The site on this target, a DNA mismatch repair protein MutS-like N-terminal domain-containing protein from Bacteroidota, poses a mixed chemical problem. A helix presents greasy side chains among charged and polar ones, while a neighbouring strand exposes backbone groups that need hydrogen-bond partners. The binder, a 122-residue nanobody, has to accommodate both. Every structure and binding effect described here is a computational prediction, not a measurement.

Target sequence: MKKNPINKEHYKSFRTIRNKYPGAVVLLKLAGDYTAFGDHAAIIHRLTGHCLSTLPGIGTICSFSFAETDSILHKLVKAGHKVALCEPLEKL

Starting binder: QVQLQESGGGLVQPGGSLRLSCSASGSFSRIYLMGWYRQALGKQRELVANIFSSGSAFYIDSVKGRFTISRDNAKNMVYLQMNSLKPEDTAVYFCNAYEIPGAPAVVLDQYWGQGTQVTVSS

The predicted pose of the binder on its target:
Amino acid sequence: MKKNPINKEHYKSFRTIRNKYPGAVVLLKLAGDYTAFGDHAAIIHRLTGHCLSTLPGIGTICSFSFAETDSILHKLVKAGHKVALCEPLEKL
Amino acid sequence: QVQLQESGGGLVQPGGSLRLSCSASGSFSRIYLMGWYRQALGKQRELVANIFSSGSAFYIDSVKGRFTISRDNAKNMVYLQMNSLKPEDTAVYFCNAYEIPGAPAVVLDQYWGQGTQVTVSS
Repeated sequence: MKKNPINKEHYKSFRTIRNKYPGAVVLLKLAGDYTAFGDHAAIIHRLTGHCLSTLPGIGTICSFSFAETDSILHKLVKAGHKVALCEPLEKL
Repeated sequence: QVQLQESGGGLVQPGGSLRLSCSASGSFSRIYLMGWYRQALGKQRELVANIFSSGSAFYIDSVKGRFTISRDNAKNMVYLQMNSLKPEDTAVYFCNAYEIPGAPAVVLDQYWGQGTQVTVSS
């Protein structure tokens, strides 16, 4: 499975959701993957070893397939994090 | 809101077995993750096992090979089969659940049961 392209609209969705749900690690559902941004991506990397990427105009991200979601959520909840599972906001 | 009710605790000798059950009821969309935590006297609550709606199960190292978590998604039940019990397993066991609300942006809300005592006497 290839990752879907991450764009600026997805980053805007992350920021909107982050503001609405302070204190939750935001996982944005994008086709077959979840994507975390910025400091939330760093949390995923720290807990799971999943690789970080850096995208121009967006910054740090971490993406993982739906097949890995249960394992990653287990680690997040074991560490005491709140989690927001979110779809991208439409029509920005 | 999710209400959780545990059952199946009790007193057992070392090497014995118990099966814990937990039912989820109330007004909710979907329970994504269910699990068991335990708290021994004077200690912090610790995760024992989690199971996702997919059937994926995760255990802490100290119970691997002895405990089995399972769930019935249609009945919103979770079970913990505890075999080869040791005195170290003595604790109050709490059922735990995370709901996924039906909204497009959802925060996993955590719910707890009242707990059921498991005592393994040596």

Numbering runs sequentially along each chain and follows no antibody scheme. At the start, the binder's CDR1 and CDR2 meet the target helix around Asp70, Leu73, His74 and Val77, while CDR3 pairs with the target backbone at Val83, Leu85 and Glu87. All substitutions are in the binder, each round building on the best design so far.

## Round 1: Tyr98Phe/Val106Gly

In CDR3, Tyr98 rests against the target's Val77, and Val106 makes a backbone hydrogen bond with the target's Leu85. Were the binder to take on Tyr98Phe/Val106Gly, the predicted result would be improved binding, so both are carried forward.

Both contacts survive, although binder Ala105 loses touch with target Tyr21. Phenylalanine may suit a nonpolar valine better, and glycine may let the backbone settle, but neither effect is isolated.

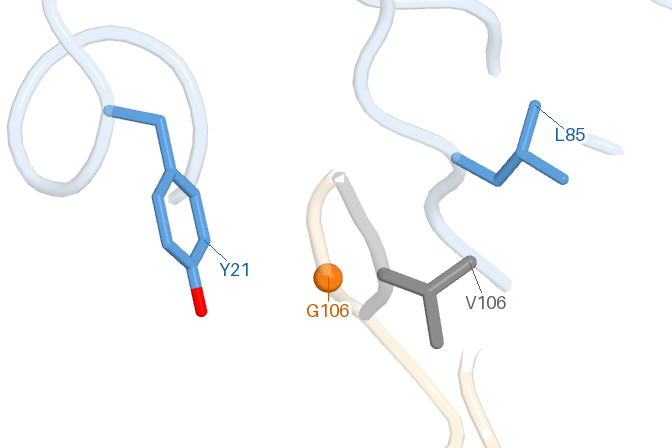
Val106Gly beside target Tyr21 and Leu85, with the old side chain gray, the new one orange and target residues blue. In every panel, a dashed line is a polar contact in that particular model; the text follows the consensus of the predictions, so the two can differ.

## Round 2: Ser29Asn/Glu99Asp/Gln110Glu

Ser29 in CDR1 and Glu99 and Gln110 in CDR3 make no steady contact with the target. Compared with the best design so far, Ser29Asn/Glu99Asp/Gln110Glu produces tighter predicted binding, and all three are kept.

The new residues also stay off the target, and binder Leu108 loses its packing against target Val83. The contacts do not explain the gain.

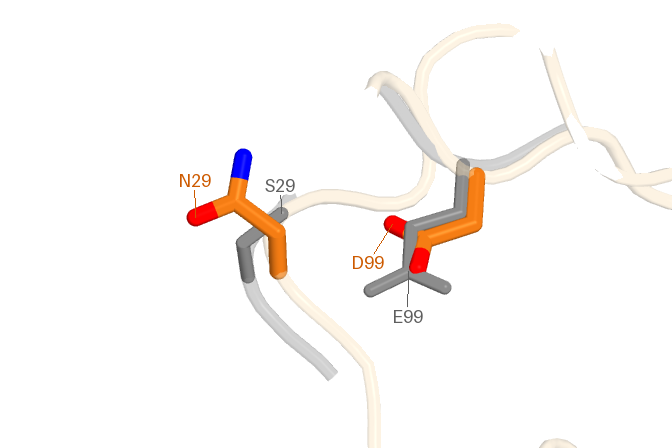
Ser29Asn and Glu99Asp, with no target residue close enough to draw.

## Round 3: Asn50Tyr/Phe58His

In CDR2, Asn50 hydrogen-bonds to target His74, and Phe58 lies against target Asp70, Ser71 and His74. All told, the Asn50Tyr/Phe58His variant is predicted to bind far more weakly and is dropped.

It cannot be placed reliably on the target. Tyrosine may crowd the helix, or histidine may cover it less well than phenylalanine.

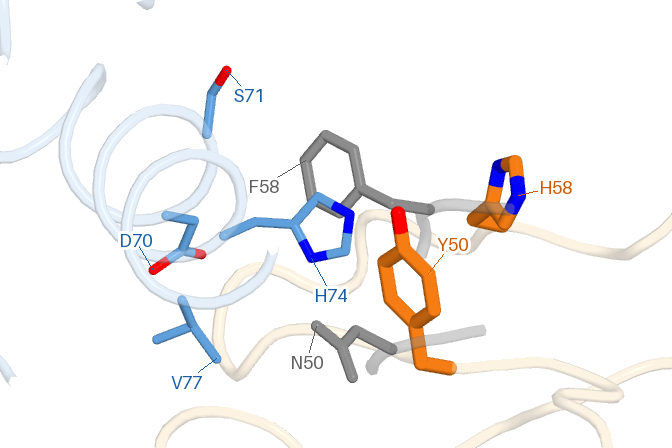
Asn50Tyr and Phe58His with target Asp70, Ser71, His74 and Val77.

## Round 4: Tyr32Lys/Leu108Glu

Tyr32 in CDR1 hydrogen-bonds to target Asp70 and leans on Leu73. Leu108 in CDR3 bonds through its backbone to target Val83 and contacts Leu85. The change is Tyr32Lys/Leu108Glu, and the modelled hold on the target is far looser.

No trustworthy binding arrangement emerges. Both substitutions put a charge where a side chain covered a target leucine, so either could be responsible.

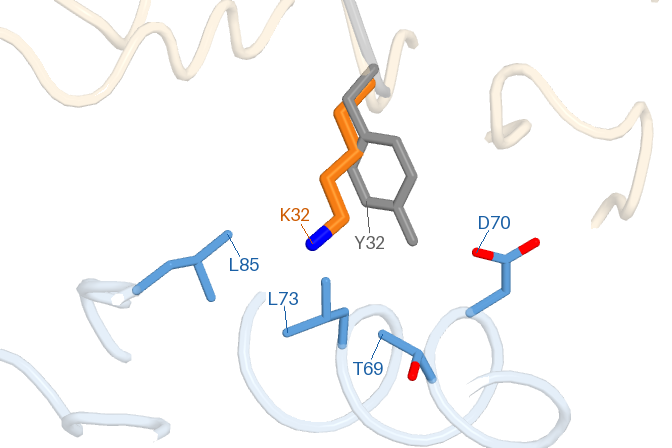
Tyr32Lys, laid onto the earlier design's pose, with target Thr69, Asp70, Leu73 and Leu85.

## Round 5: Phe98Asn/Gly106Thr

Phe98 sits against target Val77, and Gly106 pairs with the backbone of target Leu85. With Phe98Asn/Gly106Thr installed, the binder is expected to prove greatly inferior.

Asn98 has no steady contact, and binder Leu33 also leaves Val77. Thr106 only grazes target Tyr21, Ala84, Leu85 and Cys86, without the backbone bond. Weakening at both helix and strand probably accounts for the loss.

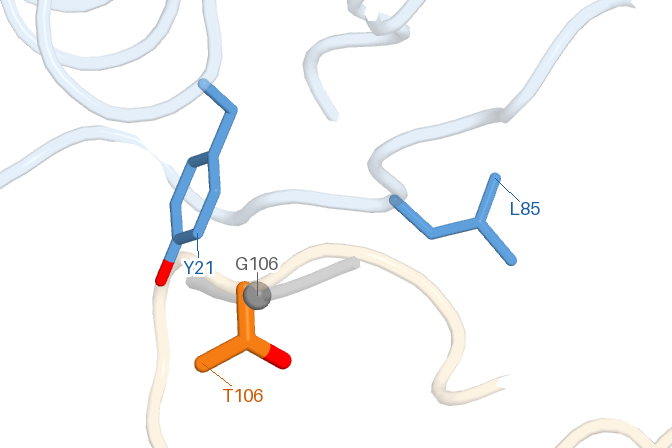
Gly106Thr with target Tyr21 and Leu85.

## Round 6: Ser56Val

Ser56 in CDR2 nestles against target Asp70 and hydrogen-bonds to it. Taken alone, Ser56Val is expected to bind far less tightly than the best design so far.

The variant's position on the target becomes uncertain. A branched, nonpolar side chain probably makes a poor neighbour for the carboxylate.

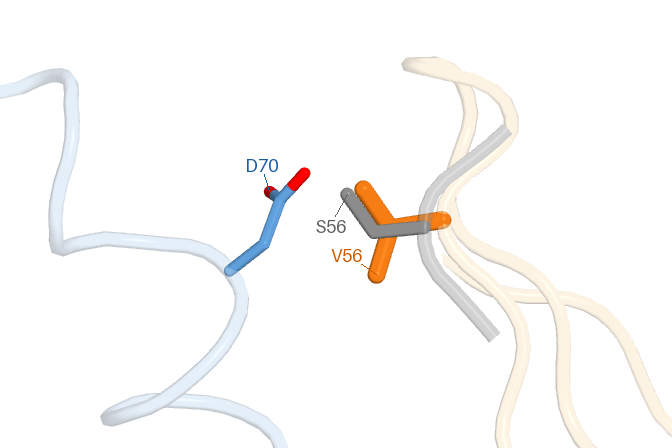
Ser56Val with target Asp70.

## Round 7: Phe58Leu

Phe58 spans target Asp70, Ser71 and His74. Were the binder to take on Phe58Leu, the predicted result would be a large loss of binding.

The complex has no dependable geometry. Leucine is still hydrophobic, which suggests that this spot needs the broad, flat face of the phenyl ring.

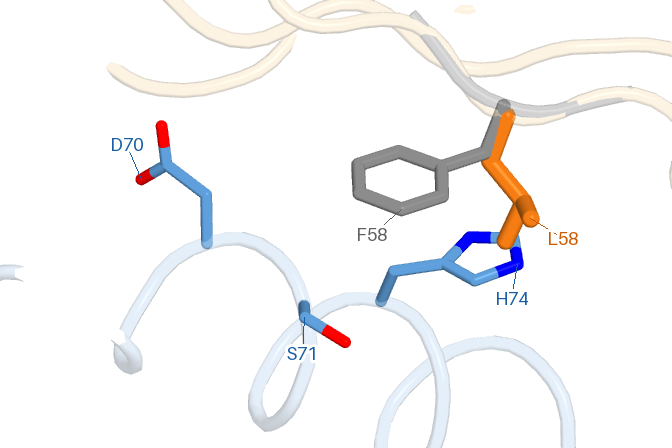
Phe58Leu, laid onto the earlier design's pose, with target Asp70, Ser71 and His74.

## Round 8: Leu33Ile

Leu33 in CDR1 contacts target Val77. Set against the best design so far, Leu33Ile produces tighter predicted binding and is carried forward.

Ile33 only brushes Val77, so added contact is not the explanation. Its branching near the backbone may instead steady the binder's own structure.

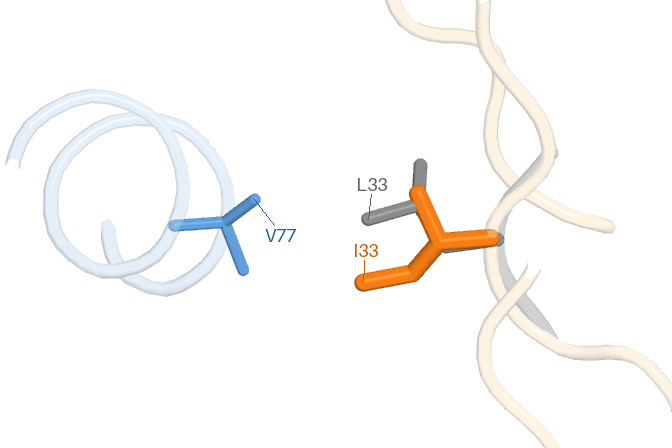
Leu33Ile with target Val77.

## Round 9: Phe28Ile

Phe28 in CDR1 has no lasting target contact. All told, the Phe28Ile variant is predicted to bind more weakly.

Ile28 is also off the target, and binder Leu108 regains contact with target Val83. Neither explains the loss, though the ring may help support CDR1.

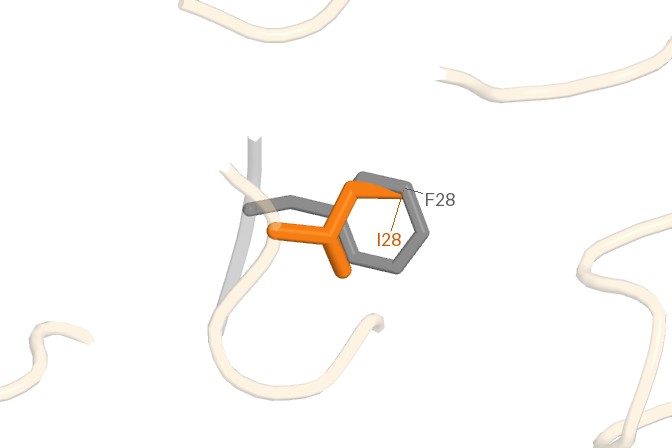
Phe28Ile, with no target residue near enough to show.

## Round 10: Phe52Asn

Phe52 in CDR2 lies across target Asp70, Leu73 and His74. The change is Phe52Asn, and the computed hold on the target is far looser.

No reliable placement is found. A small, polar amide probably cannot replace the nonpolar surface that the ring presents to the helix.

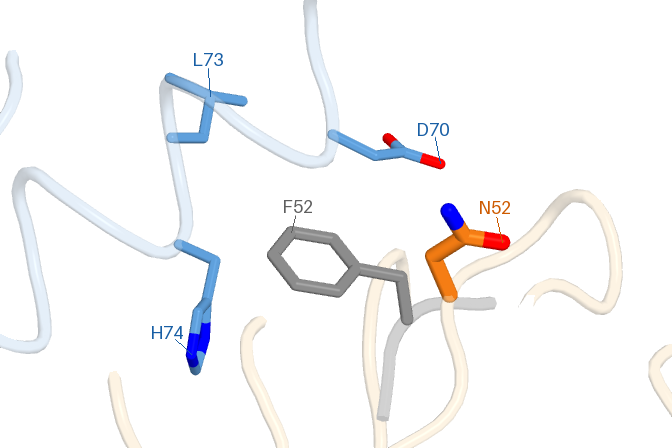
Phe52Asn with target Asp70, Leu73 and His74.

## Round 11: Ser56Arg/Phe98His/Ile100Leu

Ser56 bonds to target Asp70, Phe98 meets target Val77, and Ile100 in CDR3 rests on target Leu85. With Ser56Arg/Phe98His/Ile100Leu installed, the binder is expected to prove roughly equivalent, and the substitutions are not kept.

His98 retains Val77, Leu100 skims Leu85, and Arg56 lightly touches target Ala67, Asp70 and Ser71. The serine's hydrogen bond thus seems dispensable here, perhaps because arginine, unlike valine, is flexible and compatible with a nearby acid.

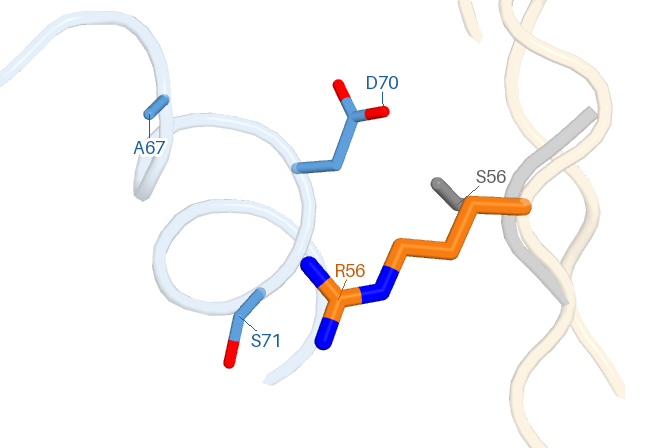
Ser56Arg with target Ala67, Asp70 and Ser71.

## Round 12: Ile100Val/Pro101Ile/Ala105Asp

In CDR3, Ile100 contacts target Leu85, Pro101 grazes it, and Ala105 now sits against target Ile17 and Cys86. Taken together, Ile100Val/Pro101Ile/Ala105Asp is expected to bind far less tightly.

Val100 and Ile101 make no steady contact. Asp105 moves to target Lys20 and Tyr21, forming a salt bridge with the lysine, and binder Leu108 regains target Val83. These gains apparently cannot offset the lost nonpolar contacts or a change in loop shape.

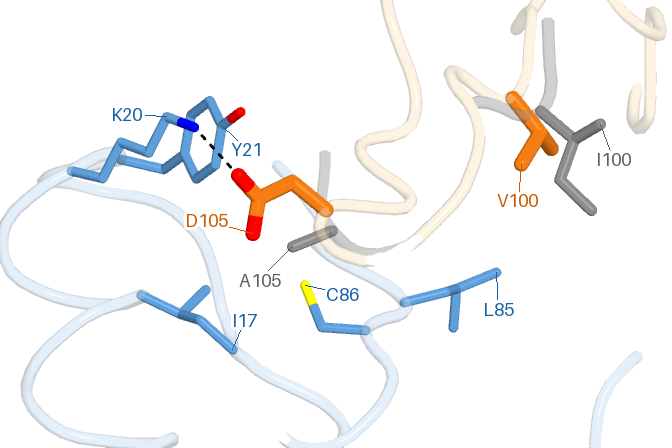
Ala105Asp and Ile100Val with target Ile17, Lys20, Tyr21, Leu85 and Cys86.

## Round 13: Phe98His

Phe98 covers target Val77. Were the binder to take on Phe98His, predicted binding would be essentially unchanged, so phenylalanine stays.

His98 keeps the contact. Tyrosine, phenylalanine and histidine all reach Val77 while asparagine does not, suggesting that a ring is the useful feature.

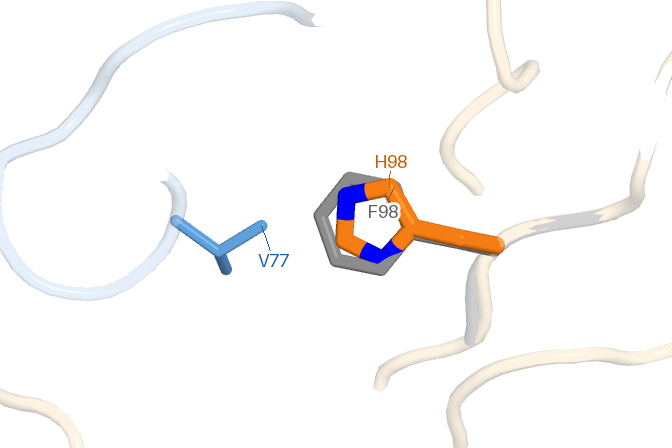
Phe98His with target Val77.

## Round 14: Ala105Val

Ala105 touches target Ile17 and Cys86. Compared with the best design so far, Ala105Val produces about equivalent predicted binding and is not adopted.

Val105 keeps both contacts and adds target Tyr21, while binder Leu108 picks up target Val83. There seems to be room for valine but no reward for it.

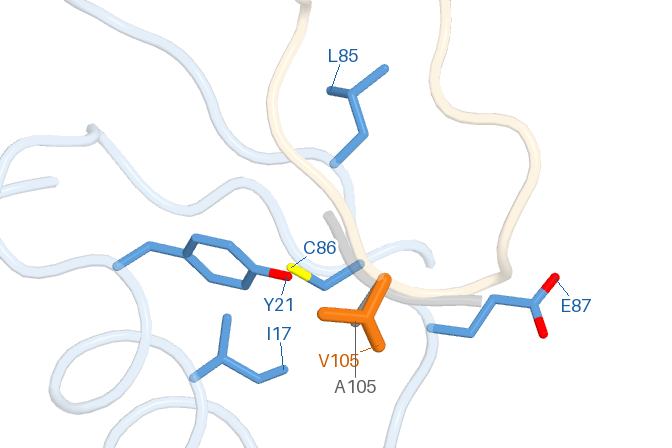
Ala105Val with target Ile17, Tyr21, Leu85, Cys86 and Glu87.

## Round 15: Phe52Tyr/Ile100Tyr/Ala105Trp

Phe52 meets target Asp70, Leu73 and His74, Ile100 meets target Leu85, and Ala105 meets target Ile17 and Cys86. All told, the Phe52Tyr/Ile100Tyr/Ala105Trp variant is predicted to bind far more weakly.

Tyr52 trades its packing against His74 for hydrogen bonds to the backbone of Asp70 and His74. Tyr100 holds Leu85, Trp105 adds target Tyr21 and Leu89, and binder Leu108 gains target Val83. These contacts do not explain the drop, though the added bulk may strain the fit.

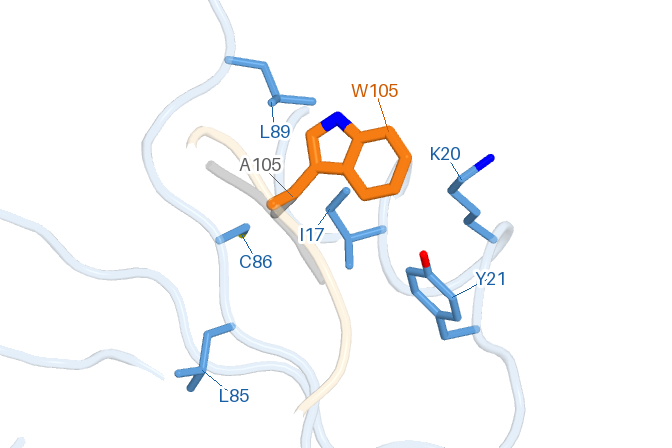
Ala105Trp with target Ile17, Lys20, Tyr21, Leu85, Cys86 and Leu89.

## Round 16: Arg30Asn/Ser56Arg/Ile100Leu

Arg30 in CDR1 has no steady partner, Ser56 bonds to target Asp70, and Ile100 contacts target Leu85. The change is Arg30Asn/Ser56Arg/Ile100Leu, and the modelled hold is neither clearly tighter nor looser, so none is kept.

Asn30 stays off the target, Arg56 brushes target Ala67, Asp70 and Ser71, and Leu100 grazes Leu85. As in round 11, the latter two substitutions appear tolerable in combination.

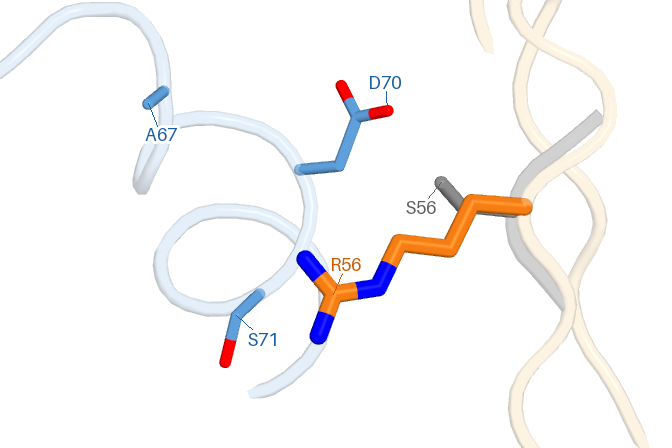
Ser56Arg near target Ala67, Asp70 and Ser71.

## Round 17: Asn50Ile

Asn50 now touches target His74 and Val77 only lightly. With Asn50Ile installed, the binder is expected to prove inferior.

Ile50 presses more fully against both residues, so closer contact does not help. A compact polar group may suit the histidine better.

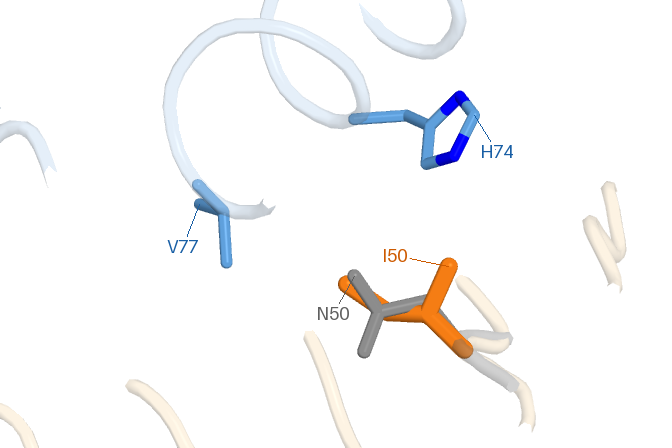
Asn50Ile with target His74 and Val77.

## Round 18: Phe98His/Ala105Val

Phe98 lies on target Val77, and Ala105 on target Ile17 and Cys86. Taken as a pair, Phe98His/Ala105Val is expected to bind about as tightly as the best design so far, which stays in place.

His98 keeps Val77, and Val105 again adds target Tyr21. Each is neutral alone, and they show no sign of cooperating.

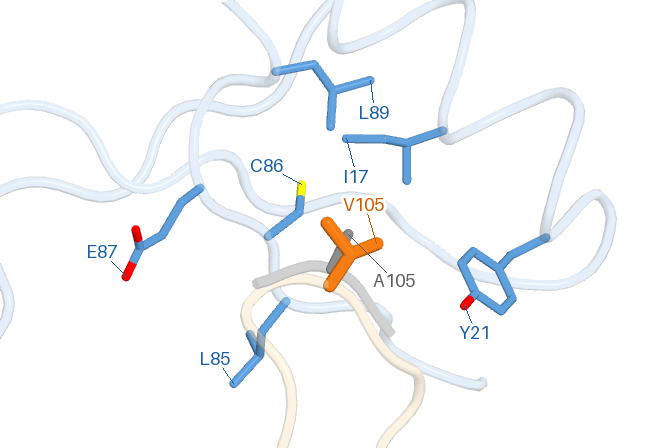
Ala105Val with target Ile17, Tyr21, Leu85, Cys86, Glu87 and Leu89.

## Round 19: Asn50Gly/Phe52Ile/Ile100Leu

Asn50 skims target His74 and Val77, Phe52 covers target Asp70, Leu73 and His74, and Ile100 rests on target Leu85. Were the binder to take on Asn50Gly/Phe52Ile/Ile100Leu, the predicted result would be a large loss of binding.

The variant cannot be positioned reliably. Since Ile100Leu appears in neutral variants, suspicion falls on the CDR2 substitutions, which remove surface facing the helix.

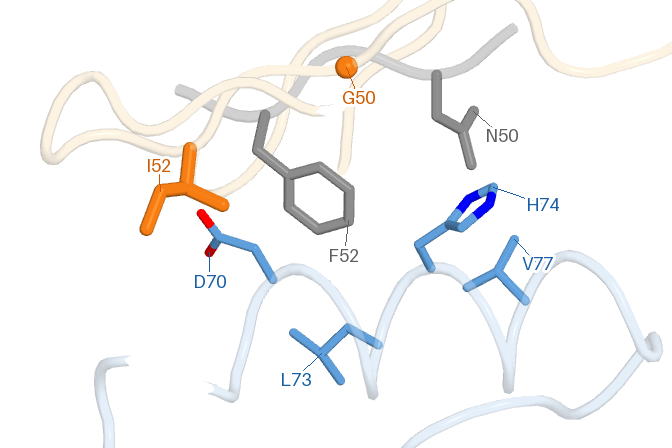
Phe52Ile and Asn50Gly with target Asp70, Leu73, His74 and Val77.

## What the target wants

The best design overall comes from round 8 and carries Ser29Asn/Leu33Ile/Tyr98Phe/Glu99Asp/Val106Gly/Gln110Glu. It is predicted to bind far better than the start, with a confidently modelled interface.

Final binder: QVQLQESGGGLVQPGGSLRLSCSASGSFNRIYIMGWYRQALGKQRELVANIFSSGSAFYIDSVKGRFTISRDNAKNMVYLQMNSLKPEDTAVYFCNAFDIPGAPAGVLDEYWGQGTQVTVSS

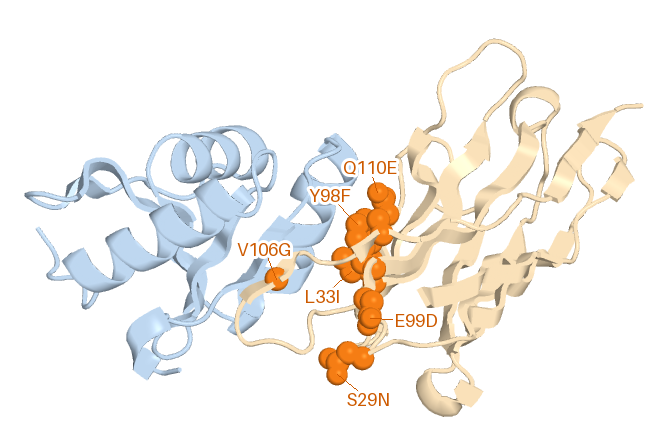
The whole final complex, with the target pale blue, the binder pale orange and side chains that differ from the start as orange spheres.

At the target's helix, the predictions favor phenylalanines at binder positions 52 and 58, over Asp70 and His74, and a phenylalanine or histidine ring at 98 against Val77. Binder Tyr32, Ser54 and Ser56 supply hydroxyls to target Asp70, and framework Leu47 contacts target Lys78. Isoleucine is preferred to leucine at binder position 33, and asparagine to isoleucine at 50.

At the strand, they favor keeping the backbone pairing of binder Pro104, Gly106 and Leu108 with target Glu87, Leu85 and Val83. Nonpolar side chains surround it: binder Ile100 and Leu108 on target Leu85, Val107 on target Tyr21, and alanine or valine at 105 against target Ile17 and Cys86.

The predictions argue against giving up the CDR2 phenyl rings, placing valine at binder position 56, or exchanging Phe28 for isoleucine. Variants that bring charges or several bulky rings to the nonpolar contacts also fare badly, though only tested in combination. An extra contact, even a salt bridge, is no assurance of better predicted binding.